Biochemist: The target is a Rieske (2Fe-2S) iron-sulfur domain protein from Methanosarcinales: MDIKGVQVISAGSWVYVMDEKDLKEESPVSVSVNRTSIMLVKKSGKIYAVSNKCAHMECPLSRGTLDGYTIKCPCHDWIFDIRTGEFLVAKEIKIPVFRCMVSNQKIMIDMEGVKL

The starting nanobody, numbered sequentially, is: EVQLQASGGGLVQAGGSLRLSCAASGRLSSSSFMAWFRQAPGKEREFVTAIRLSSDSTSYTDSVKGRFTISRDNAKNTVYLEMNSLKPEDTAVYYCATFDVSGYSTIYPDDPEVYWGQGTQVTVSS

Computed backbone of the complex, before any changes:
């Protein structure tokens, strides 16, 4: 229903961002959707989408180091789980996680419910 | 356990309109979408539109924006697709689907977590 004082960002729920063939395994990329920087990572055939802004100082996570299912921020070594967005040291600190769908070889991201 | 029944397809002239319905039986979670996909002969099934059940927010593939409208009747557990200004390239079998987005991994149409209804043929003649 109406959520007073809160505006849901709505550019449509599923937004096309790139073709699946262009996302290489374990090579993070950043995309920009409605002024939101999102890191995409393909790992073991699955695609993960998280905010590209580190929770500490907003450094771009896509420039960090991927190890397994974690991404280490290039600036101050904060480490986040790409599946949950959780900061490993204190799990109550989370970066936004986005759902993905692949249809007809196109990656789409569900942008609803995320506000930055 | 969720069953989807799509109906309303038919033959229509270019520029015409058609309304599809998809009735769901069974329980749908609030974190689910109901969606329409279409498949033209010899092509992969492609996303057309979806509506989020928790908020009624919608999304559309570019080729149908401004022409197609998804809506739902929560009391009847039914979604509708109003198709206007139809073009021959809209000719396809239209499928309704539902899928849950509470997980963290990518959704593919062939995943077992995606539930499909029977298709309904839409044919747009010149």
């Amino acid at each position: 229903m109406d959520i007073k004082g809160v505006q849901v960002i709505s550019a449509g729920s599923w937004v096309y961002v790139m073709d699946e063939k262009d996302l290489k395994e374990e090579s993070p990329v950043s995309v920009s959707v409605n002024r939101t920087s999102i890191m995409l990572v393909k790992k073991s055939g699955k695609i993960y989408a998280v905010s590209n802004k580190c929770a500490h100082m907003e450094c771009p996570l896509s420039r960090g180091t991927l190890d397994g299912y974690t991404i280490k921020c290039p600036c101050h070594d904060w480490i986040f789980d790409i599946r949950t967005g959780e900061f490993l040291v204190a799990k109550e600190i989370k970066i936004p996680v986005f759902r993905c769908m692949v249809s007809n070889q196109k990656i789409m991201i569900d942008m609803e419910g995320v506000k930055l | 356990e969720v069953q989807l029944q799509a109906s309303g397809g038919g033959l229509v002239q270019a520029g015409g309109s058609l309304r599809l319905s998809c009735a769901a039986s069974g329980r749908l979670s609030s974190s689910s979408f109901m969606a329409w996909f279409r498949q033209a002969p010899g092509k992969e099934r492609e996303f057309v539109t979806a509506i989020r059940l928790s908020s009624d927010s919608t999304s559309y593939t570019d080729s149908v924006k401004g022409r197609f409208t998804i809506s739902r009747d929560n009391a009847k557990n039914t979604v509708y697709l109003e198709m206007n200004s139809l073009k021959p390239e809209d000719t396809a079998v239209y499928y309704c689907a539902t899928f849950d987005v509470s997980g963290y991994s990518t959704i593919y149409p062939d995943d077992p977590e995606v539930y499909w209804g029977q298709g309904t043929q839409v044919t747009v003649s010149s």

Structural biologist: The structures and every shift in binding are computed predictions, unconfirmed by measurement.

Biochemist: What happens with glycine in place of the binder's Asp56 and arginine in place of Tyr108?

Structural biologist: Predicted binding is improved, making this the running best. In CDR3, Tyr108 hydrogen-bonds to the target's Glu20. Arginine makes that a salt bridge, adds a hydrogen bond to the target's Gly45 backbone and still rests against its Val102. Charge pairing plausibly helps, though position 56, without lasting contacts either way, may contribute.

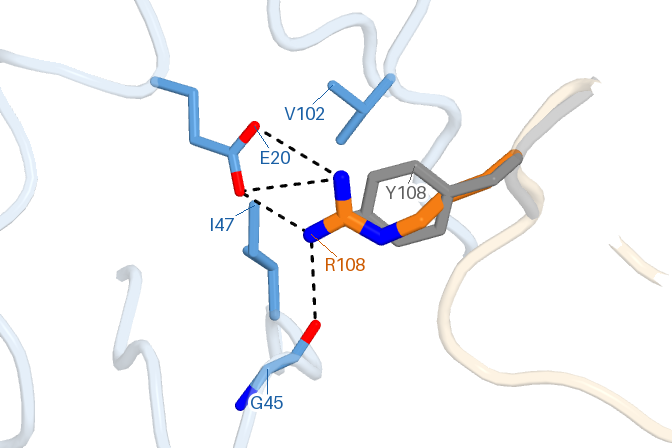
Arginine (orange) in place of Tyr108 (gray), with the target's Glu20, Gly45 and Val102 in blue. Only one of the repeated predictions is pictured each time, with dashes for its possible hydrogen bonds; a bond that most other predictions lack is treated as absent in the text.

Biochemist: And in CDR2, asparagine in place of Arg52 with histidine in place of Ser55?

Structural biologist: That candidate scores below the running best. Arg52 forms salt bridges with the target's Asp110 and Glu112, and Ser55 hydrogen-bonds to that same glutamate. Neither replacement keeps a stable contact, probably leaving this acidic patch short of partners.

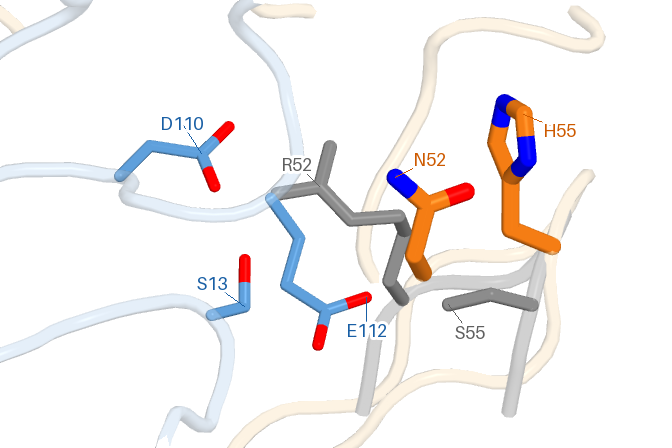
Asparagine in place of Arg52 and histidine in place of Ser55, near the target's Asp110 and Glu112.

Biochemist: How about arginine in place of Ser55 and tyrosine in place of Phe99?

Structural biologist: Predicted binding is sharply reduced, and the contacts don't explain why. Arg55 gains a salt bridge with the target's Glu112. In CDR3, Tyr99 hydrogen-bonds to the target's Trp14 and still packs there, although phenylalanine's contact with the target's Met101 disappears.

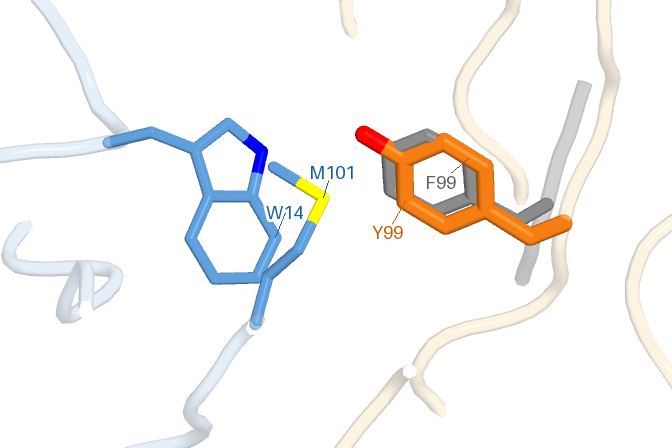
Tyrosine in place of Phe99, with the target's Trp14 and Met101.

Biochemist: What about aspartate in place of Ser59 and leucine in place of Thr106?

Structural biologist: It scores far below the running best, with no reliable placement on the target. Ser59 in CDR2 fits against the target's Gly12, Ser13 and Trp14, where a charge may be unwelcome. Thr106 in CDR3 hydrogen-bonds to the target's Ile47 backbone, which leucine's side chain cannot do.

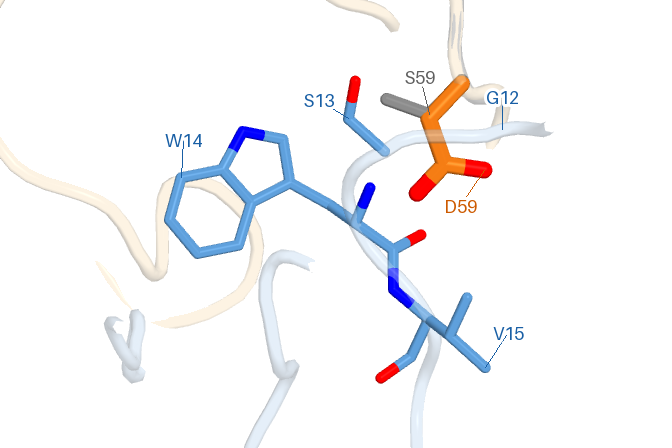
Aspartate in place of Ser59, overlaid on the earlier pose beside the target's Gly12, Ser13 and Trp14.

Biochemist: Suppose CDR3 takes isoleucine in place of Gly103, glycine in place of Tyr104 and asparagine in place of the binder's Asp110.

Structural biologist: Together they are predicted to boost binding, and all are carried forward. Gly103 has no lasting contact, whereas isoleucine lies against the target's Val97 and Arg99. Tyr104 only grazes that arginine, while glycine makes a backbone hydrogen bond with the target's Phe98, perhaps by letting the loop settle closer. Position 110 makes no steady contact in either form.

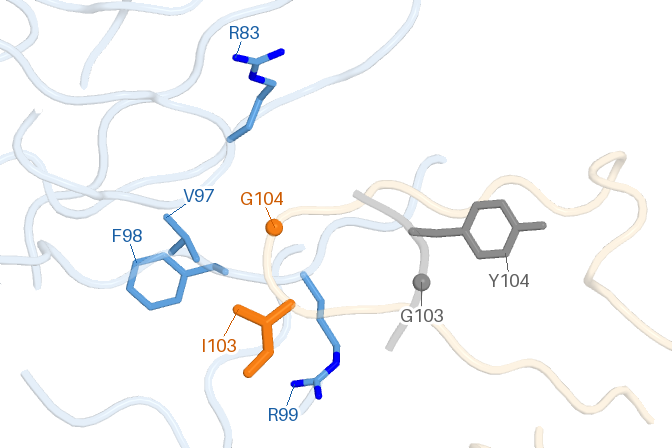
Isoleucine in place of Gly103 and glycine in place of Tyr104, with the old binder overlaid on the new pose by the target's Val97, Phe98 and Arg99.

Biochemist: What does methionine in place of Gly56 do, alongside glutamate in place of Arg108?

Structural biologist: The pair is predicted to impair binding severely. Glu108 still touches the target's Val102, but loses the bond to its Gly45 and sets a negative charge beside its Glu20. Repulsion replacing a salt bridge is the likelier cause, since Met56, like glycine, finds no stable partner.

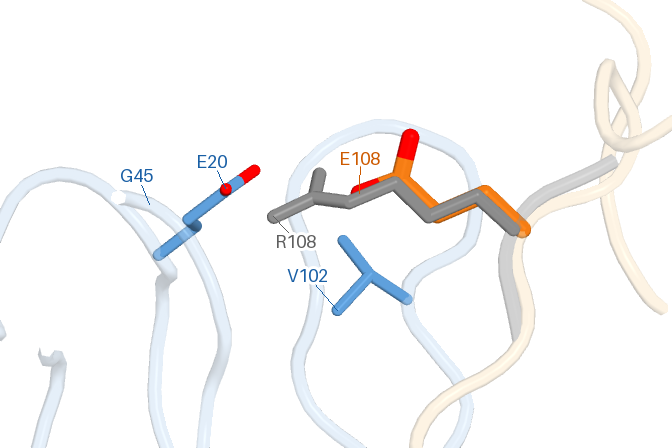
Glutamate in place of Arg108, near the target's Glu20, Gly45 and Val102.

Biochemist: And lysine in place of Arg52, lysine in place of Thr58 and histidine in place of Arg108?

Structural biologist: Predicted binding is greatly reduced. Lys52 stays near the target's positive Arg99 but loses both salt bridges, suggesting that arginine's reach and forked tip matter beyond charge. His108 keeps only the contact with the target's Val102. Position 58 merely brushes the target either way.

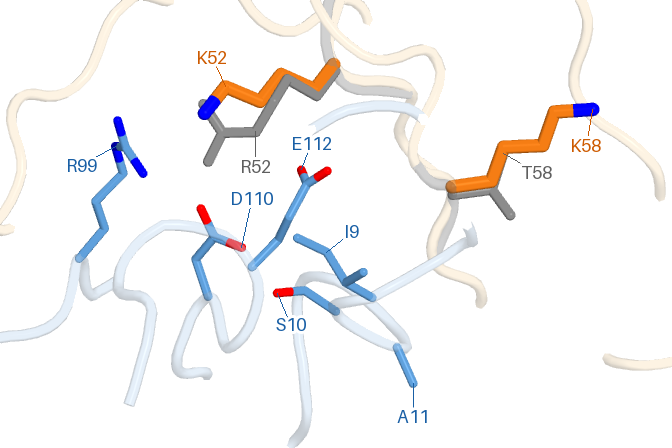
Lysine in place of Arg52 and of Thr58, with the target's Ala11, Arg99, Asp110 and Glu112.

Biochemist: How does isoleucine in place of Arg52 fare, with threonine in place of Ser105?

Structural biologist: It scores far below the running best, and its position on the target is uncertain. Isoleucine cannot form arginine's salt bridges. Ser105 pairs backbone to backbone with the target's Cys100, an arrangement that a branched side chain might disturb.

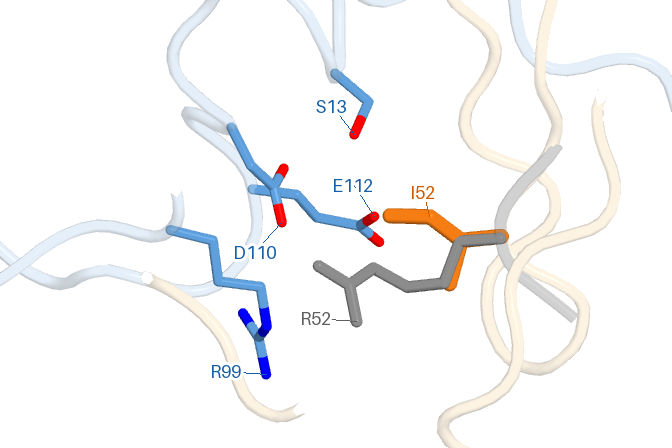
Isoleucine in place of Arg52, overlaid on the earlier pose near the target's Arg99, Asp110 and Glu112.

Biochemist: What about aspartate in place of Ser55 and tyrosine in place of Ile103?

Structural biologist: This candidate scores above the running best and takes over. Tyrosine gives up isoleucine's contact with the target's Val97, but packs against its Arg99 and Val114 and hydrogen-bonds to its Arg99 and Glu112. The binder's Phe33 also gains contacts with the target's Arg99 and Asp110. Asp55 trades a hydrogen bond to the target's Glu112 for a nearby like charge, so tyrosine seems the likelier benefit, though it isn't tried alone.

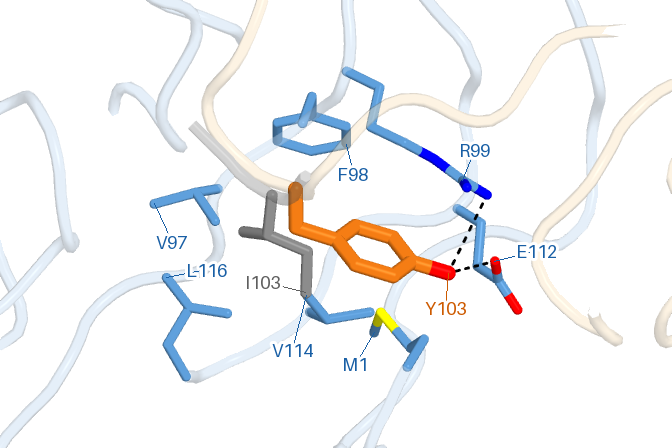
Tyrosine in place of Ile103, among the target's Val97, Arg99, Glu112 and Val114.

Biochemist: And valine in place of Phe33 with aspartate in place of Tyr103?

Structural biologist: They are predicted to diminish binding greatly, and no dependable complex emerges. Phe33 in CDR1 spans the target's Trp14, Arg99 and Asp110, probably too much surface for valine. Aspartate lacks tyrosine's ring and could bring negative charge toward the target's Glu112.

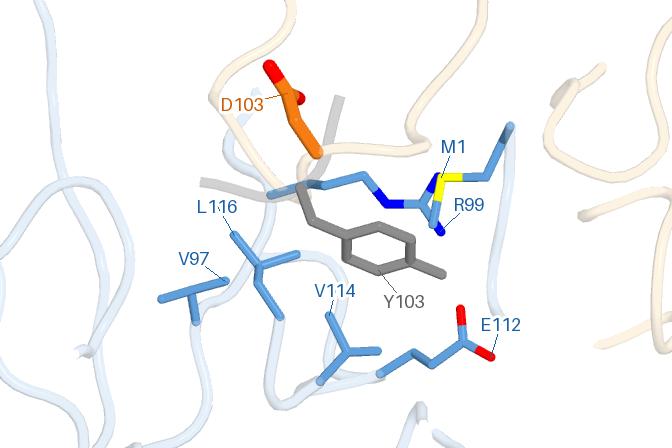
Aspartate in place of Tyr103, overlaid on the earlier pose near the target's Arg99, Glu112 and Val114.

Biochemist: What follows from phenylalanine in place of Arg52 and arginine in place of Pro109?

Structural biologist: Predicted binding is heavily reduced, with the docking left unresolved. Phenylalanine can supply neither the salt bridges nor Arg52's hydrogen bond to the target's Gly12 backbone. Pro109 rests on the target's Ser103 and may also stiffen CDR3.

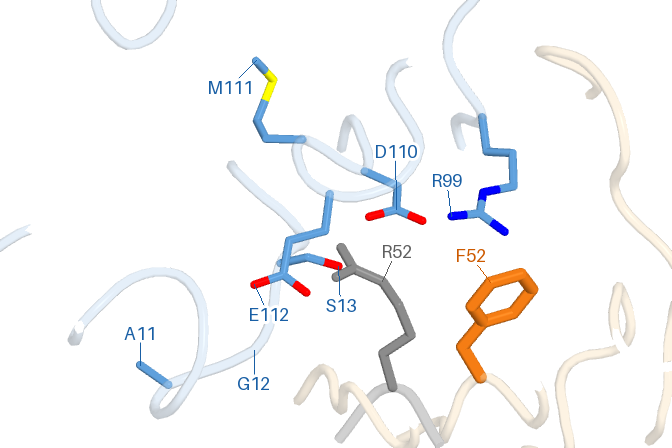
Phenylalanine in place of Arg52, with the target's Gly12, Asp110 and Glu112.

Biochemist: How about glutamine in place of Phe33 and tryptophan in place of Tyr103?

Structural biologist: That scores well below the running best, a large drop. Gln33 touches and hydrogen-bonds to the target's Trp14, but no longer reaches its Arg99 or Asp110. Trp103 lies against the target's Arg99 and Glu112 without tyrosine's hydrogen bonds. The binder's Gly104 also loses its backbone bond and Phe99 its packing, suggesting a wider loosening.

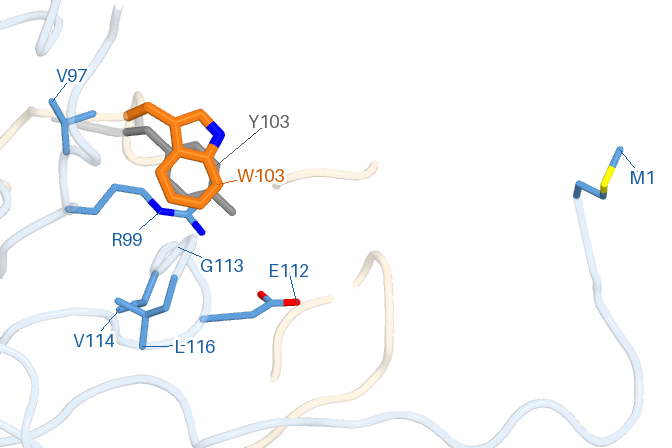
Tryptophan in place of Tyr103, near the target's Arg99, Glu112 and Val114.

Biochemist: And isoleucine in place of Ser59, methionine in place of Phe99 and isoleucine in place of Thr106?

Structural biologist: These are predicted to impair binding badly, leaving no trustworthy pose. Ser59 and Phe99 both border the target's Trp14, so added bulk at one and a missing ring at the other could spoil the fit. Ile106 lacks threonine's hydroxyl.

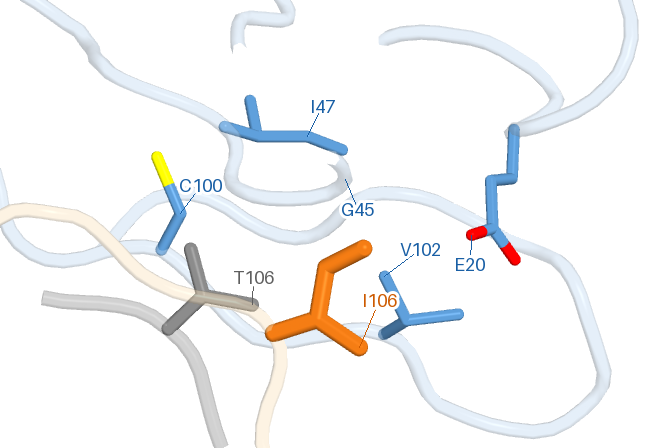
Isoleucine in place of Thr106, beside the target's Ile47 and Cys100.

Biochemist: What about aspartate in place of Tyr103 with valine in place of Thr106?

Structural biologist: Again predicted binding is sharply reduced, and the binder cannot be placed with confidence. Valine matches threonine's shape but cannot hydrogen-bond to the target's Ile47 backbone. Removing tyrosine's ring could equally account for the drop.

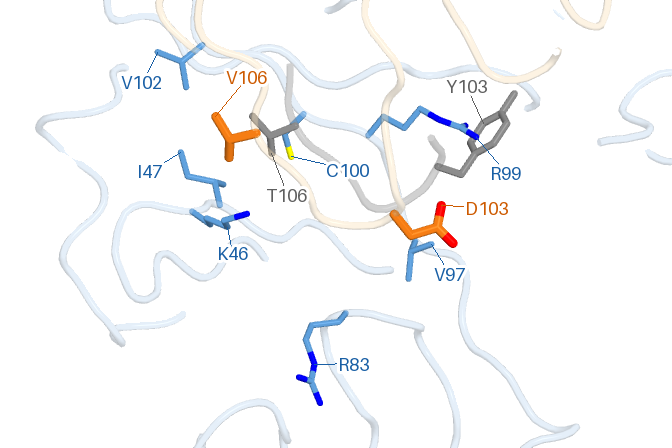
Valine in place of Thr106 and aspartate in place of Tyr103, with the target's Ile47, Arg99 and Cys100.

Biochemist: And methionine in place of Phe33 with tyrosine in place of Thr58?

Structural biologist: The candidate scores far below the running best, without a convincing binding mode. Flexible methionine may not replace a flat ring against the target's Trp14. Thr58 only skims the target's Ser13, but tyrosine's bulk could still interfere.

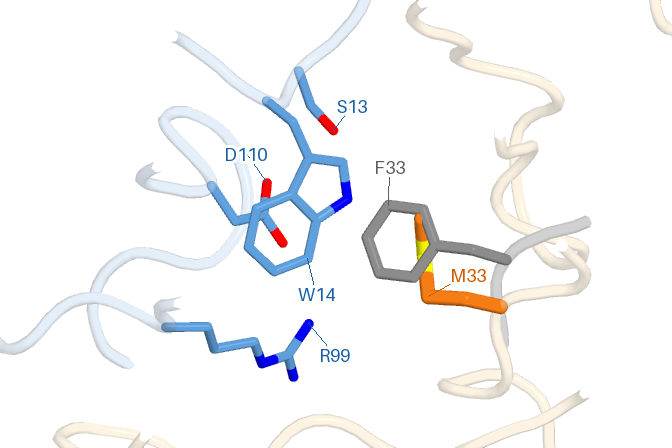
Methionine in place of Phe33, near the target's Trp14, Arg99 and Asp110.

Biochemist: Which design comes out best overall?

Structural biologist: The one carrying Asp55, Gly56, Tyr103, Gly104, Arg108 and Asn110. It scores far above the start, with a confidently predicted interface: EVQLQASGGGLVQAGGSLRLSCAASGRLSSSSFMAWFRQAPGKEREFVTAIRLSDGSTSYTDSVKGRFTISRDNAKNTVYLEMNSLKPEDTAVYYCATFDVSYGSTIRPNDPEVYWGQGTQVTVSS

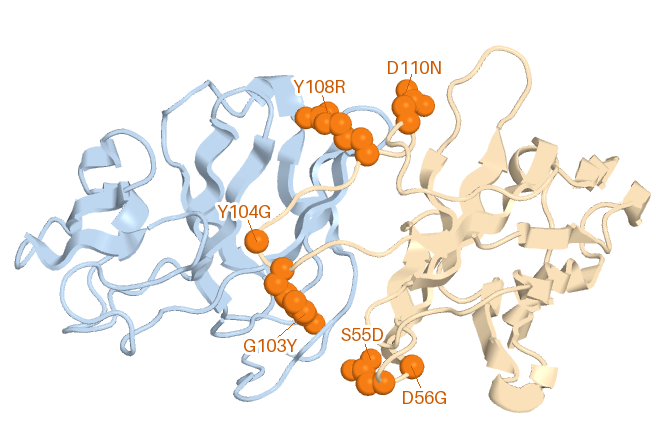
The final complex, with the target pale blue, the binder pale orange and side chains differing from the start as orange spheres.

Biochemist: So what does this target want from a binder?

Structural biologist: The predictions favor an aromatic surround for the target's Trp14, from the binder's Phe33, framework Phe47 and Phe99, with small Ser59 alongside. They favor arginine at binder position 52 for the target's Asp110 and Glu112, and at 108 for its Glu20. In CDR3, Tyr103 offers both a ring and a hydroxyl to the target's Arg99 and Glu112. The binder's Gly104, Ser105 and Ile107 pair their backbones with the target's Phe98, Cys100 and Val102, while Thr106 bonds to its Ile47.

The predictions argue against negative charge at binder positions 103 or 108, replacing Arg52 even with lysine, removing the rings at 33 or 99, and purely hydrophobic side chains at 106. Because every change comes with others, each of these preferences remains an inference.